Scientist: The target is nuclear transport factor 2 from ray-finned fish: MAEKPIWEQIGSGFVQHYYHQFDTDRVKLADLYTDASCLTWEGEGFQGKNAIMTKLNSLPFQTIQHSITAQDHHPTPDNCVMSMVMGQLKADQDQVMGFQQVFLLKNLDNKWVCTNDMFRLALHNFGA

The starting binder is an antibody Fv: VH: QVQLQESGPGLVAPSQSLSITCTVSGFLLKKYNINWVRQPPGKGLEWLGMIWNQGITNYNSALKSRLSISKDNSKSQVFLKMNSLHTDDTARYYCARSSLLAIKYWGQGTTVTVSS VL: DIVLTQSPASLSASVGETVTITCRASGNLNYRLAWYQQKQGKSPQLLVYYTIRLKDGVPSRFSGSGSGTQYSLKINSLQPDDFGSYYCQHNSGLHTFGGGTKLEIK

Predicted starting complex, target first:
């Protein structure tokens, strides 16, 4: 895989940056959202950078670590990148939780930003 | 070690105000959300409200007009105030810290009796 | 506001039996439901969160299940130490407890 499609390069770069920033200084994630962005977090909707960042900053932990298990990236007809992430997270000393997250990435002013964000903790009732 | 401890007045007269202090240790209060929950004698748990790590408050809609939750991060203290007490407000009052998905850490509670 | 209705309100069972307590919600909880045990005179203790996950140290004879508006707590091989009250709770911007289920051991 020495030569990857551009949307995979863009998506994987964004995903790496996003979780690194989330785990080290979550306040700075504001730079990755816009006033038009939307987040659905465990079924709850948030519109615009301010509401999104208020939600993410309200999450109650001192430390968190995300570990990516798999990610997939697609180009869109409108030159965006759709990225899907599956992984695990550990907040403080709590039990590890699986998660899934989807980003829609758009280039605005030569910067890749997230316009749509959907996050769910992974719960699997089959074989649970 | 995460700990929460409530301290309250014990006995309060009707129509007066209740003030309870939750003192926390083993974590930075500014990073977590703190709930207040009460339990009348022989009855179930009733959520009163929450103060979020950023200082925003949510209250039980039925009690909202009488409740105030505040905190002092530097003293590791959360405060519950309830005005216009009735005898029905007699209960054990708990403060409790949320984790990401649940209320995980509870104080031992303090009993408040509203009686003349 | 989400309303949680627990059933049964009280339950008697013998040691070794299996019991199930249910929690019905007035709206979709999106798996954000927890179960608490409270023994007489003690603080509530978390048993299960996110529908199925056991808190560390909780015996595996406890299990949670459900989705949408209907959730359950199951206790296999009931032990004497399991008597007490059980509460379901939804974690959202406004938190809600169920009315409770009192479990008595015969």
């Amino acid at each position: 895989m020495a030569e990857k499609p551009i949307w995979e390069q863009i998506g994987s770069g964004f995903v790496q940056h996003y979780y690194h920033q989330f785990d080290t200084d979550r306040v700075k994630l504001a730079d990755l959202y816009t006033d038009a962005s939307c987040l659905t977090w465990e079924g709850e909707g948030f519109q615009g950078k301010n509401a999104i960042m208020t939600k993410l900053n309200s999450l109650p932990f001192q430390t968190i670590q995300h570990s990516i298990t798999a990610q997939d990236h697609h180009p869109t007809p409108d030159n965006c990148v759709m990225s899907m992430v599956m992984g695990q997270l550990k907040a403080d000393q709590d039990q590890v939780m699986g998660f899934q997250q989807v980003f829609l990435l758009k280039n605005l002013d030569n910067k890749w930003v997230c316009t749509n964000d959907m996050f769910r903790l992974a719960l699997h009732n089959f074989g649970a | 070690q995460v700990q929460l401890q409530e301290s309250g007045p014990g006995l309060v007269a009707p129509s007066q105000s209740l003030s309870i202090t939750c003192t926390v240790s083993g974590f930075l209060l500014k990073k977590y959300n703190i709930n207040w929950v009460r339990q009348p004698p022989g009855k179930g748990l009733e959520w009163l409200g929450m103060i979020w790590n950023q200082g925003i408050t949510n209250y039980n809609s039925a009690l909202k007009s009488r409740l105030s939750i505040s905190k002092d991060n530097s003293k590791s203290q959360v405060f519950l105030k309830m005005n216009s007490l009735h005898t029905d407000d007699t209960a054990r009052y708990y403060c409790a810290r949320s984790s990401l998905l649940a209320i995980k850490y509870w104080g031992q509670g303090t009993t408040v009796t509203v009686s003349s | 506001d989400i309303v949680l209705t627990q059933s049964p309100a009280s339950l008697s069972a013998s040691v070794g039996e299996t019991v199930t307590i249910t929690c019905r919600a007035s709206g979709n909880l999106n798996y954000r439901l927890a179960w608490y045990q409270q023994k007489q005179g003690k603080s509530p203790q978390l048993l299960v969160y996110y529908t199925i996950r056991l808190k560390d140290g909780v015996p595996s004879r406890f299990s949670g299940s459900g989705s949408g508006t209907q959730y359950s707590l199951k206790i296999n091989s009931l032990q004497p130490d399991d008597f007490g009250s059980y509460y379901c709770q939804h974690n959202s911007g406004l938190h809600t407890f169920g009315g409770g289920t009192k479990l008595e051991i015969k």

Where do they meet?

Colleague: Mostly on target loops. The heavy chain covers target Asn57 to Gln62 and reaches Asp92 and Asp94, while the light chain meets Glu42, Gln95 and Leu123. Both touch a hydrophobic patch at target Met97 and Leu121. Numbering runs sequentially along each chain. The structures, and every verdict on whether binding grows, shrinks or holds, are computed rather than measured.

Scientist: The first step combines heavy-chain p.Leu101Phe and light-chain p.Asn30Asp. What happens?

Colleague: Leu101, in CDR-H3, rests on target Met97 and Leu121; Asn30, in CDR-L1, only grazes target Glu42, Gly43 and Arg120. The pair is predicted to strengthen binding and becomes the working design. Phe101 covers the same patch, and Asp30 forms a salt bridge with Arg120. Meanwhile, heavy-chain Leu100 leaves target Trp41, and light-chain Arg32 loses both a salt bridge to target Glu44 and its proximity to the like-charged Lys55. The larger ring and the new charge pair could each help, but neither is tested alone.

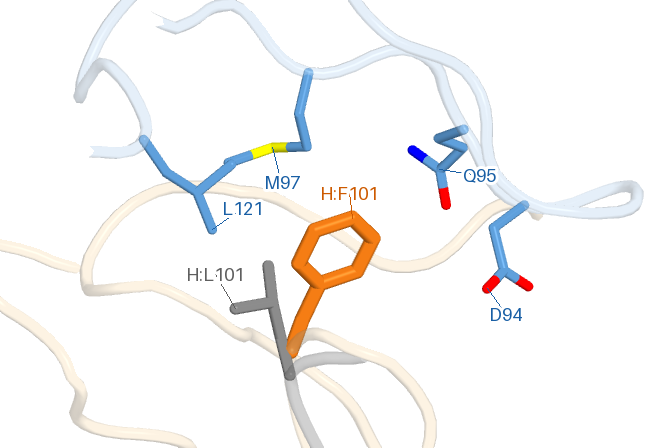
Heavy-chain p.Leu101Phe, with the old side chain gray, the new one orange, and target Asp94, Gln95, Met97 and Leu121 blue. The close-ups each come from a single predicted structure, whose polar contacts are dashed; the description keeps to bonds found in a majority of the models.

Scientist: What about light-chain p.Arg53Met, in CDR-L2?

Colleague: Arg53 lies against target Met97 and hydrogen-bonds to Asn125 and the backbones of Val96, Ala122 and Leu123. Predicted affinity falls, so arginine stays. Methionine keeps the Met97 contact but cannot donate those hydrogen bonds, a likely cause. Light-chain Tyr50 also loses target Glu42 and Met97, although light-chain Ile52 gains Asn125.

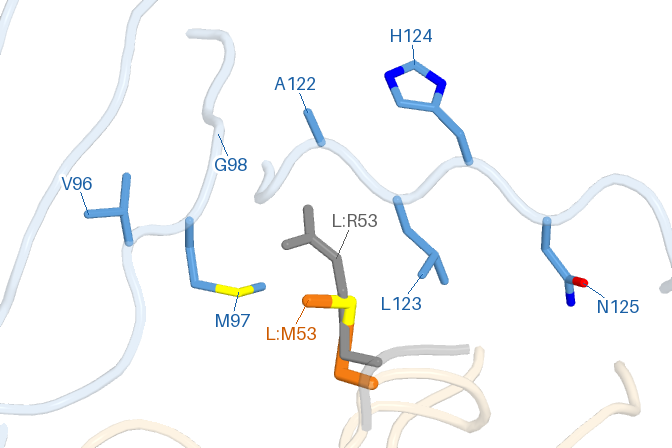
Light-chain p.Arg53Met among target Val96, Met97, Ala122, Leu123 and Asn125.

Scientist: And heavy-chain p.Gln54Asp?

Colleague: This CDR-H2 glutamine leans on Asn57 in a target helix. The swap is strongly disfavored by the calculation and is dropped. Aspartate makes no lasting contact, perhaps because it is shorter, though that loss alone hardly explains so large an effect.

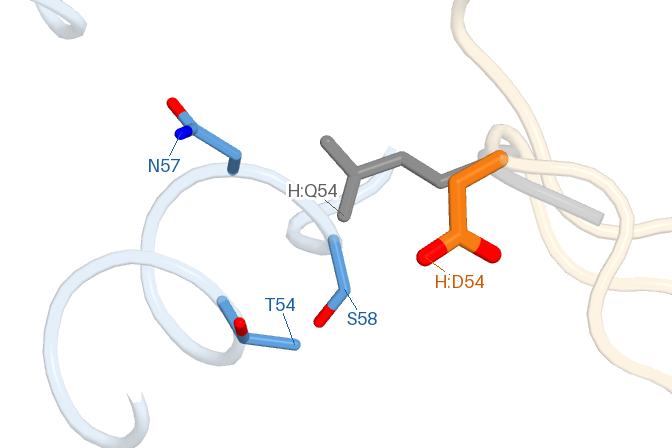
Heavy-chain p.Gln54Asp with target Thr54, Asn57 and Ser58.

Scientist: How does heavy-chain p.Ser99Thr fare?

Colleague: Ser99, in CDR-H3, just brushes target Pro60 and Asp94. Predicted binding is about the same, and the working design keeps serine. Threonine settles against Asp94, but an extra methyl group probably offers a carboxylate little.

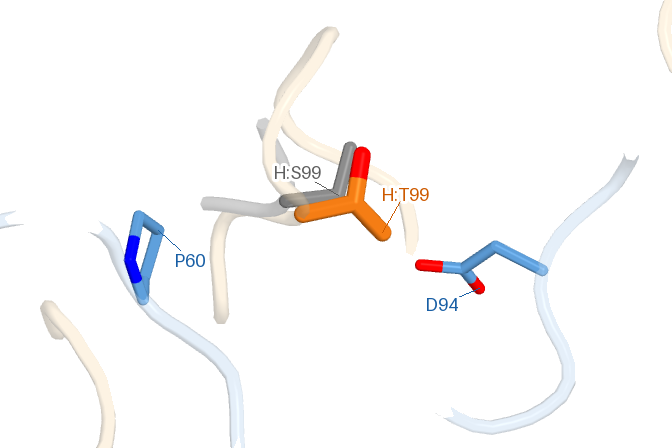
Heavy-chain p.Ser99Thr beside target Pro60 and Asp94.

Scientist: And p.Ser99Asp at that heavy-chain position?

Colleague: It replaces the same lightly touching serine and comes out far behind in the prediction, so serine remains. No reliable bound arrangement emerges, leaving the new contacts unknown. Repulsion from target Asp94 is plausible, since neutral threonine is tolerated.

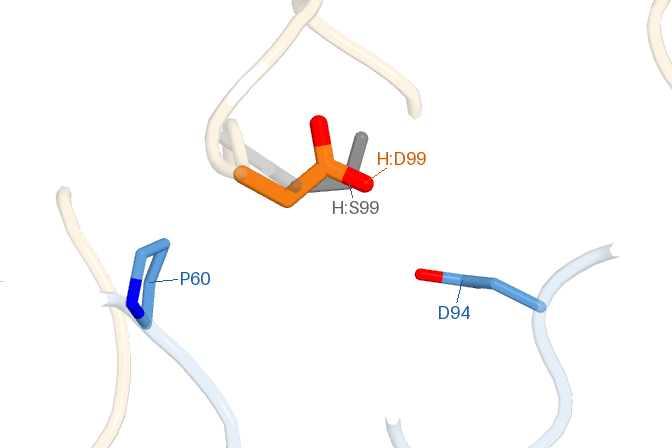
Heavy-chain p.Ser99Asp, overlaid on the working design's pose, with target Pro60 and Asp94.

Scientist: What does light-chain p.Leu54Ile do?

Colleague: Leu54, in CDR-L2, hydrogen-bonds through its backbone to target Gln95. The prediction scarcely moves, and leucine stays. Isoleucine keeps the bond, as expected for a main-chain interaction, while light-chain Tyr49 stops resting against Gln95 at no evident cost.

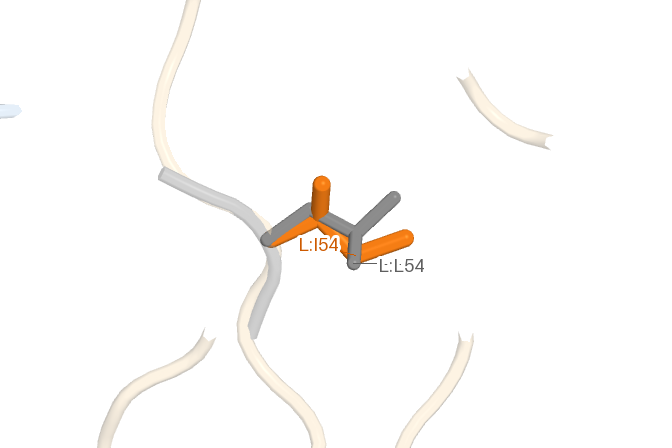
Light-chain p.Leu54Ile, with no target residue near enough to draw.

Scientist: What of heavy-chain p.Asn33His, in CDR-H1?

Colleague: Asn33 only skims target Ser58 and Pro60. Predicted affinity rises, and histidine joins the working design. It hydrogen-bonds to the Ser58 backbone and lies against Pro60. The ring seems to suit this spot by offering both a polar nitrogen and a flat face.

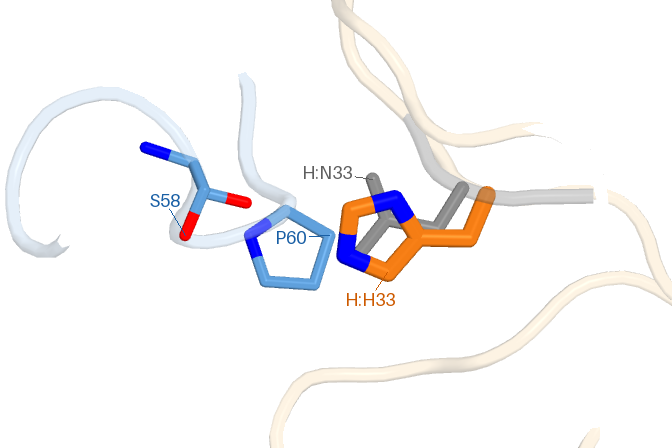
Heavy-chain p.Asn33His next to target Ser58 and Pro60.

Scientist: And light-chain p.His95Lys?

Colleague: His95, in CDR-L3, has no persistent target contact. The swap comes out level in the prediction and is not kept. Lysine finds no partner either, so its charge is probably too remote to matter.

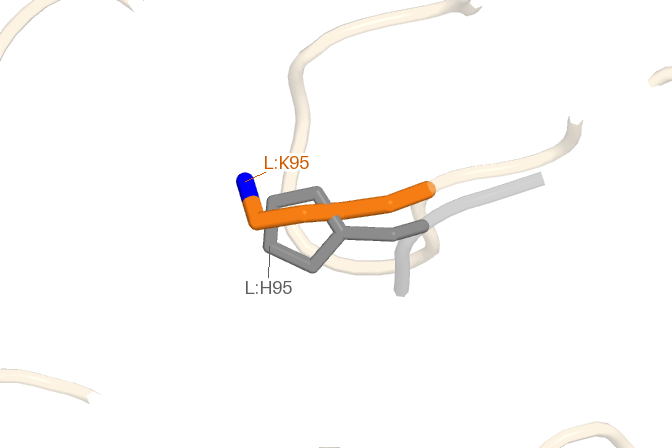
Light-chain p.His95Lys, with no target residue within drawing range.

Scientist: How about light-chain p.Arg32Lys, in CDR-L1?

Colleague: Arg32 now sits against target Glu42. Lysine is favored by the calculation and carried forward. It preserves that contact and adds a hydrogen bond to the Glu42 backbone, suggesting that its compact tip fits this loop better. In addition, light-chain Tyr49 gains a hydrogen bond to target Gln95, and light-chain Ile52 meets target Asn125.

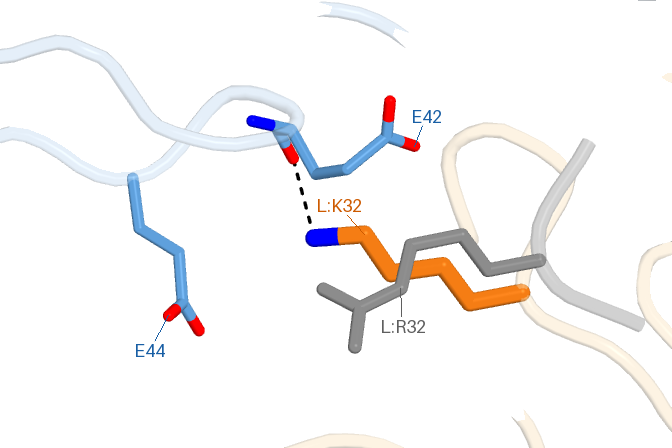
Light-chain p.Arg32Lys near target Glu42 and Glu44.

Scientist: What follows from light-chain p.Gly93Asn?

Colleague: This CDR-L3 glycine has no regular partner on the target. Predicted affinity holds steady, so glycine remains. Asparagine merely grazes target Glu44, probably too lightly to count, and light-chain Arg53 regains a hydrogen bond to the target Val96 backbone without apparent benefit.

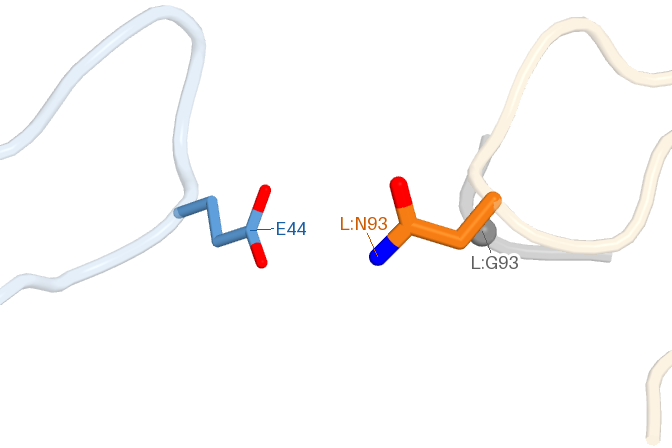
Light-chain p.Gly93Asn with target Glu44.

Scientist: And light-chain p.Tyr31Leu?

Colleague: Tyr31, in CDR-L1, rests on target Leu123. The calculation finds little difference, and tyrosine stays. Leucine hardly reaches Leu123, while the bond from light-chain Arg53 to target Val96 again appears. The ring's contact may simply contribute little.

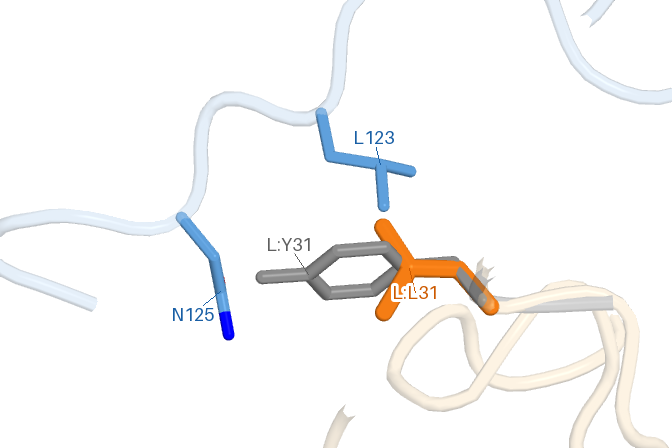
Light-chain p.Tyr31Leu beside target Leu123 and Asn125.

Scientist: The next step pairs light-chain p.Tyr50Phe and p.Arg53Ser. How does it go?

Colleague: Both lie in CDR-L2. Here Tyr50 touches target Leu121, and Arg53 contacts target Met97 and hydrogen-bonds to the Ala122 backbone. Together the swaps are predicted to weaken binding, and neither is kept. Phe50 still meets Leu121, but Ser53 has no stable contact. Heavy-chain Phe101 trades target Leu121 for Asp94, and light-chain Lys32 forms a salt bridge with target Glu42 while nearing the positive Arg120. Losing arginine is a reasonable suspect, given the methionine result, but the missing tyrosine hydroxyl could also matter.

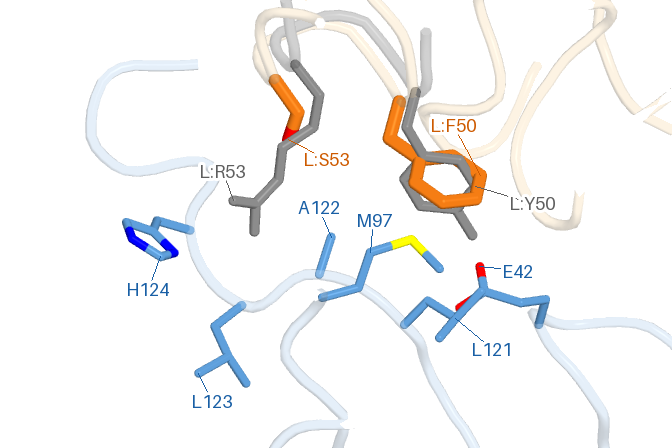
Light-chain p.Tyr50Phe and p.Arg53Ser with target Glu42, Met97 and Leu121 through His124.

Scientist: What about heavy-chain p.Leu100Lys with light-chain p.Tyr31Phe?

Colleague: Leu100, in CDR-H3, nestles against target Leu59, and Tyr31 against target Leu123. This step is predicted to diminish binding sharply, so the working design is unchanged. Phe31 retains its contact, whereas Lys100 holds none. Light-chain Ile52 also loses target Asn125, and light-chain Asp56 its backbone bond to target Gln95. Since light-chain position 31 tolerates leucine, placing a charge at a hydrophobic contact is the likelier cause, though that swap is not isolated.

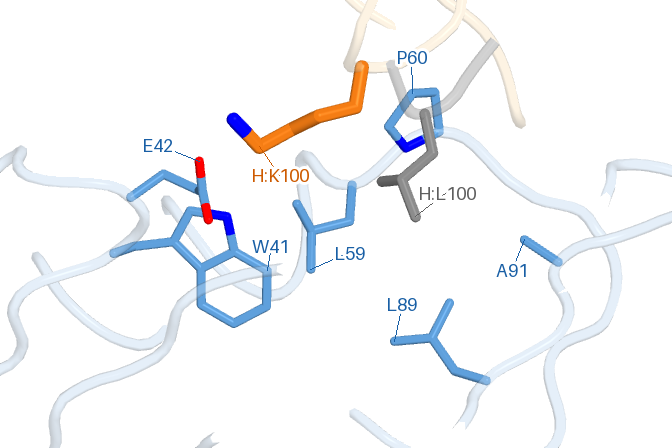
Heavy-chain p.Leu100Lys amid target Trp41, Leu59, Pro60, Leu89 and Ala91.

Scientist: And heavy-chain p.Ile34Val?

Colleague: Ile34, in CDR-H1, makes no sustained contact with the target. Predicted binding is essentially unchanged, and isoleucine stays. Valine makes none either, which probably explains the tie, although light-chain Arg53 once more bonds to the target Val96 backbone.

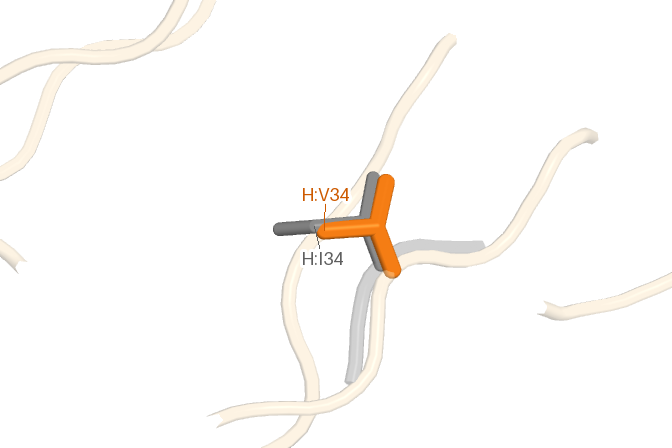
Heavy-chain p.Ile34Val, with no target residue close enough to show.

Scientist: Which design is best overall?

Colleague: The one carrying heavy-chain p.Asn33His and p.Leu101Phe with light-chain p.Asn30Asp and p.Arg32Lys. It comes out far ahead of the start in the prediction, with moderate confidence in its modelled interface. Its sequence is: VH: QVQLQESGPGLVAPSQSLSITCTVSGFLLKKYHINWVRQPPGKGLEWLGMIWNQGITNYNSALKSRLSISKDNSKSQVFLKMNSLHTDDTARYYCARSSLFAIKYWGQGTTVTVSS VL: DIVLTQSPASLSASVGETVTITCRASGNLDYKLAWYQQKQGKSPQLLVYYTIRLKDGVPSRFSGSGSGTQYSLKINSLQPDDFGSYYCQHNSGLHTFGGGTKLEIK

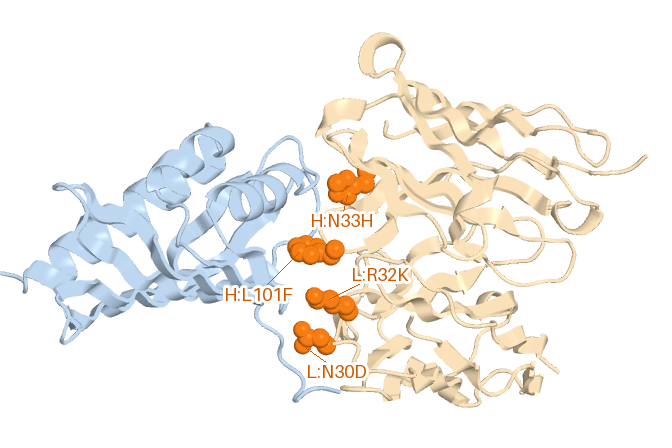
The final complex, with the target pale blue, the binder pale orange, and side chains differing from the start as orange spheres.

Scientist: So what does this target want from a binder?

Colleague: The predictions favor hydrophobic CDR-H3 residues surrounded by polar contacts, many to the target's backbone. On the heavy chain, that means Leu100 on target Leu59, Phe101 on target Met97 and Leu121, and His33 at target Ser58 and Pro60. On the light chain, they favor Lys32 at target Glu42, a long hydrogen-bond donor in Arg53 by target Met97 and Ala122, and an acidic Asp30 facing target Arg120. Asp30 and Phe101 are supported only as a pair.

Heavy-chain Tyr32, Asn53 and Lys104 and light-chain Tyr49 and Asp56 also carry the modelled interface, though no swap tests them. The predictions disfavor aspartate at heavy-chain 54 or 99, removing light-chain Arg53, and probably a positive charge at heavy-chain 100. The swaps at positions without target contact bring no predicted gain.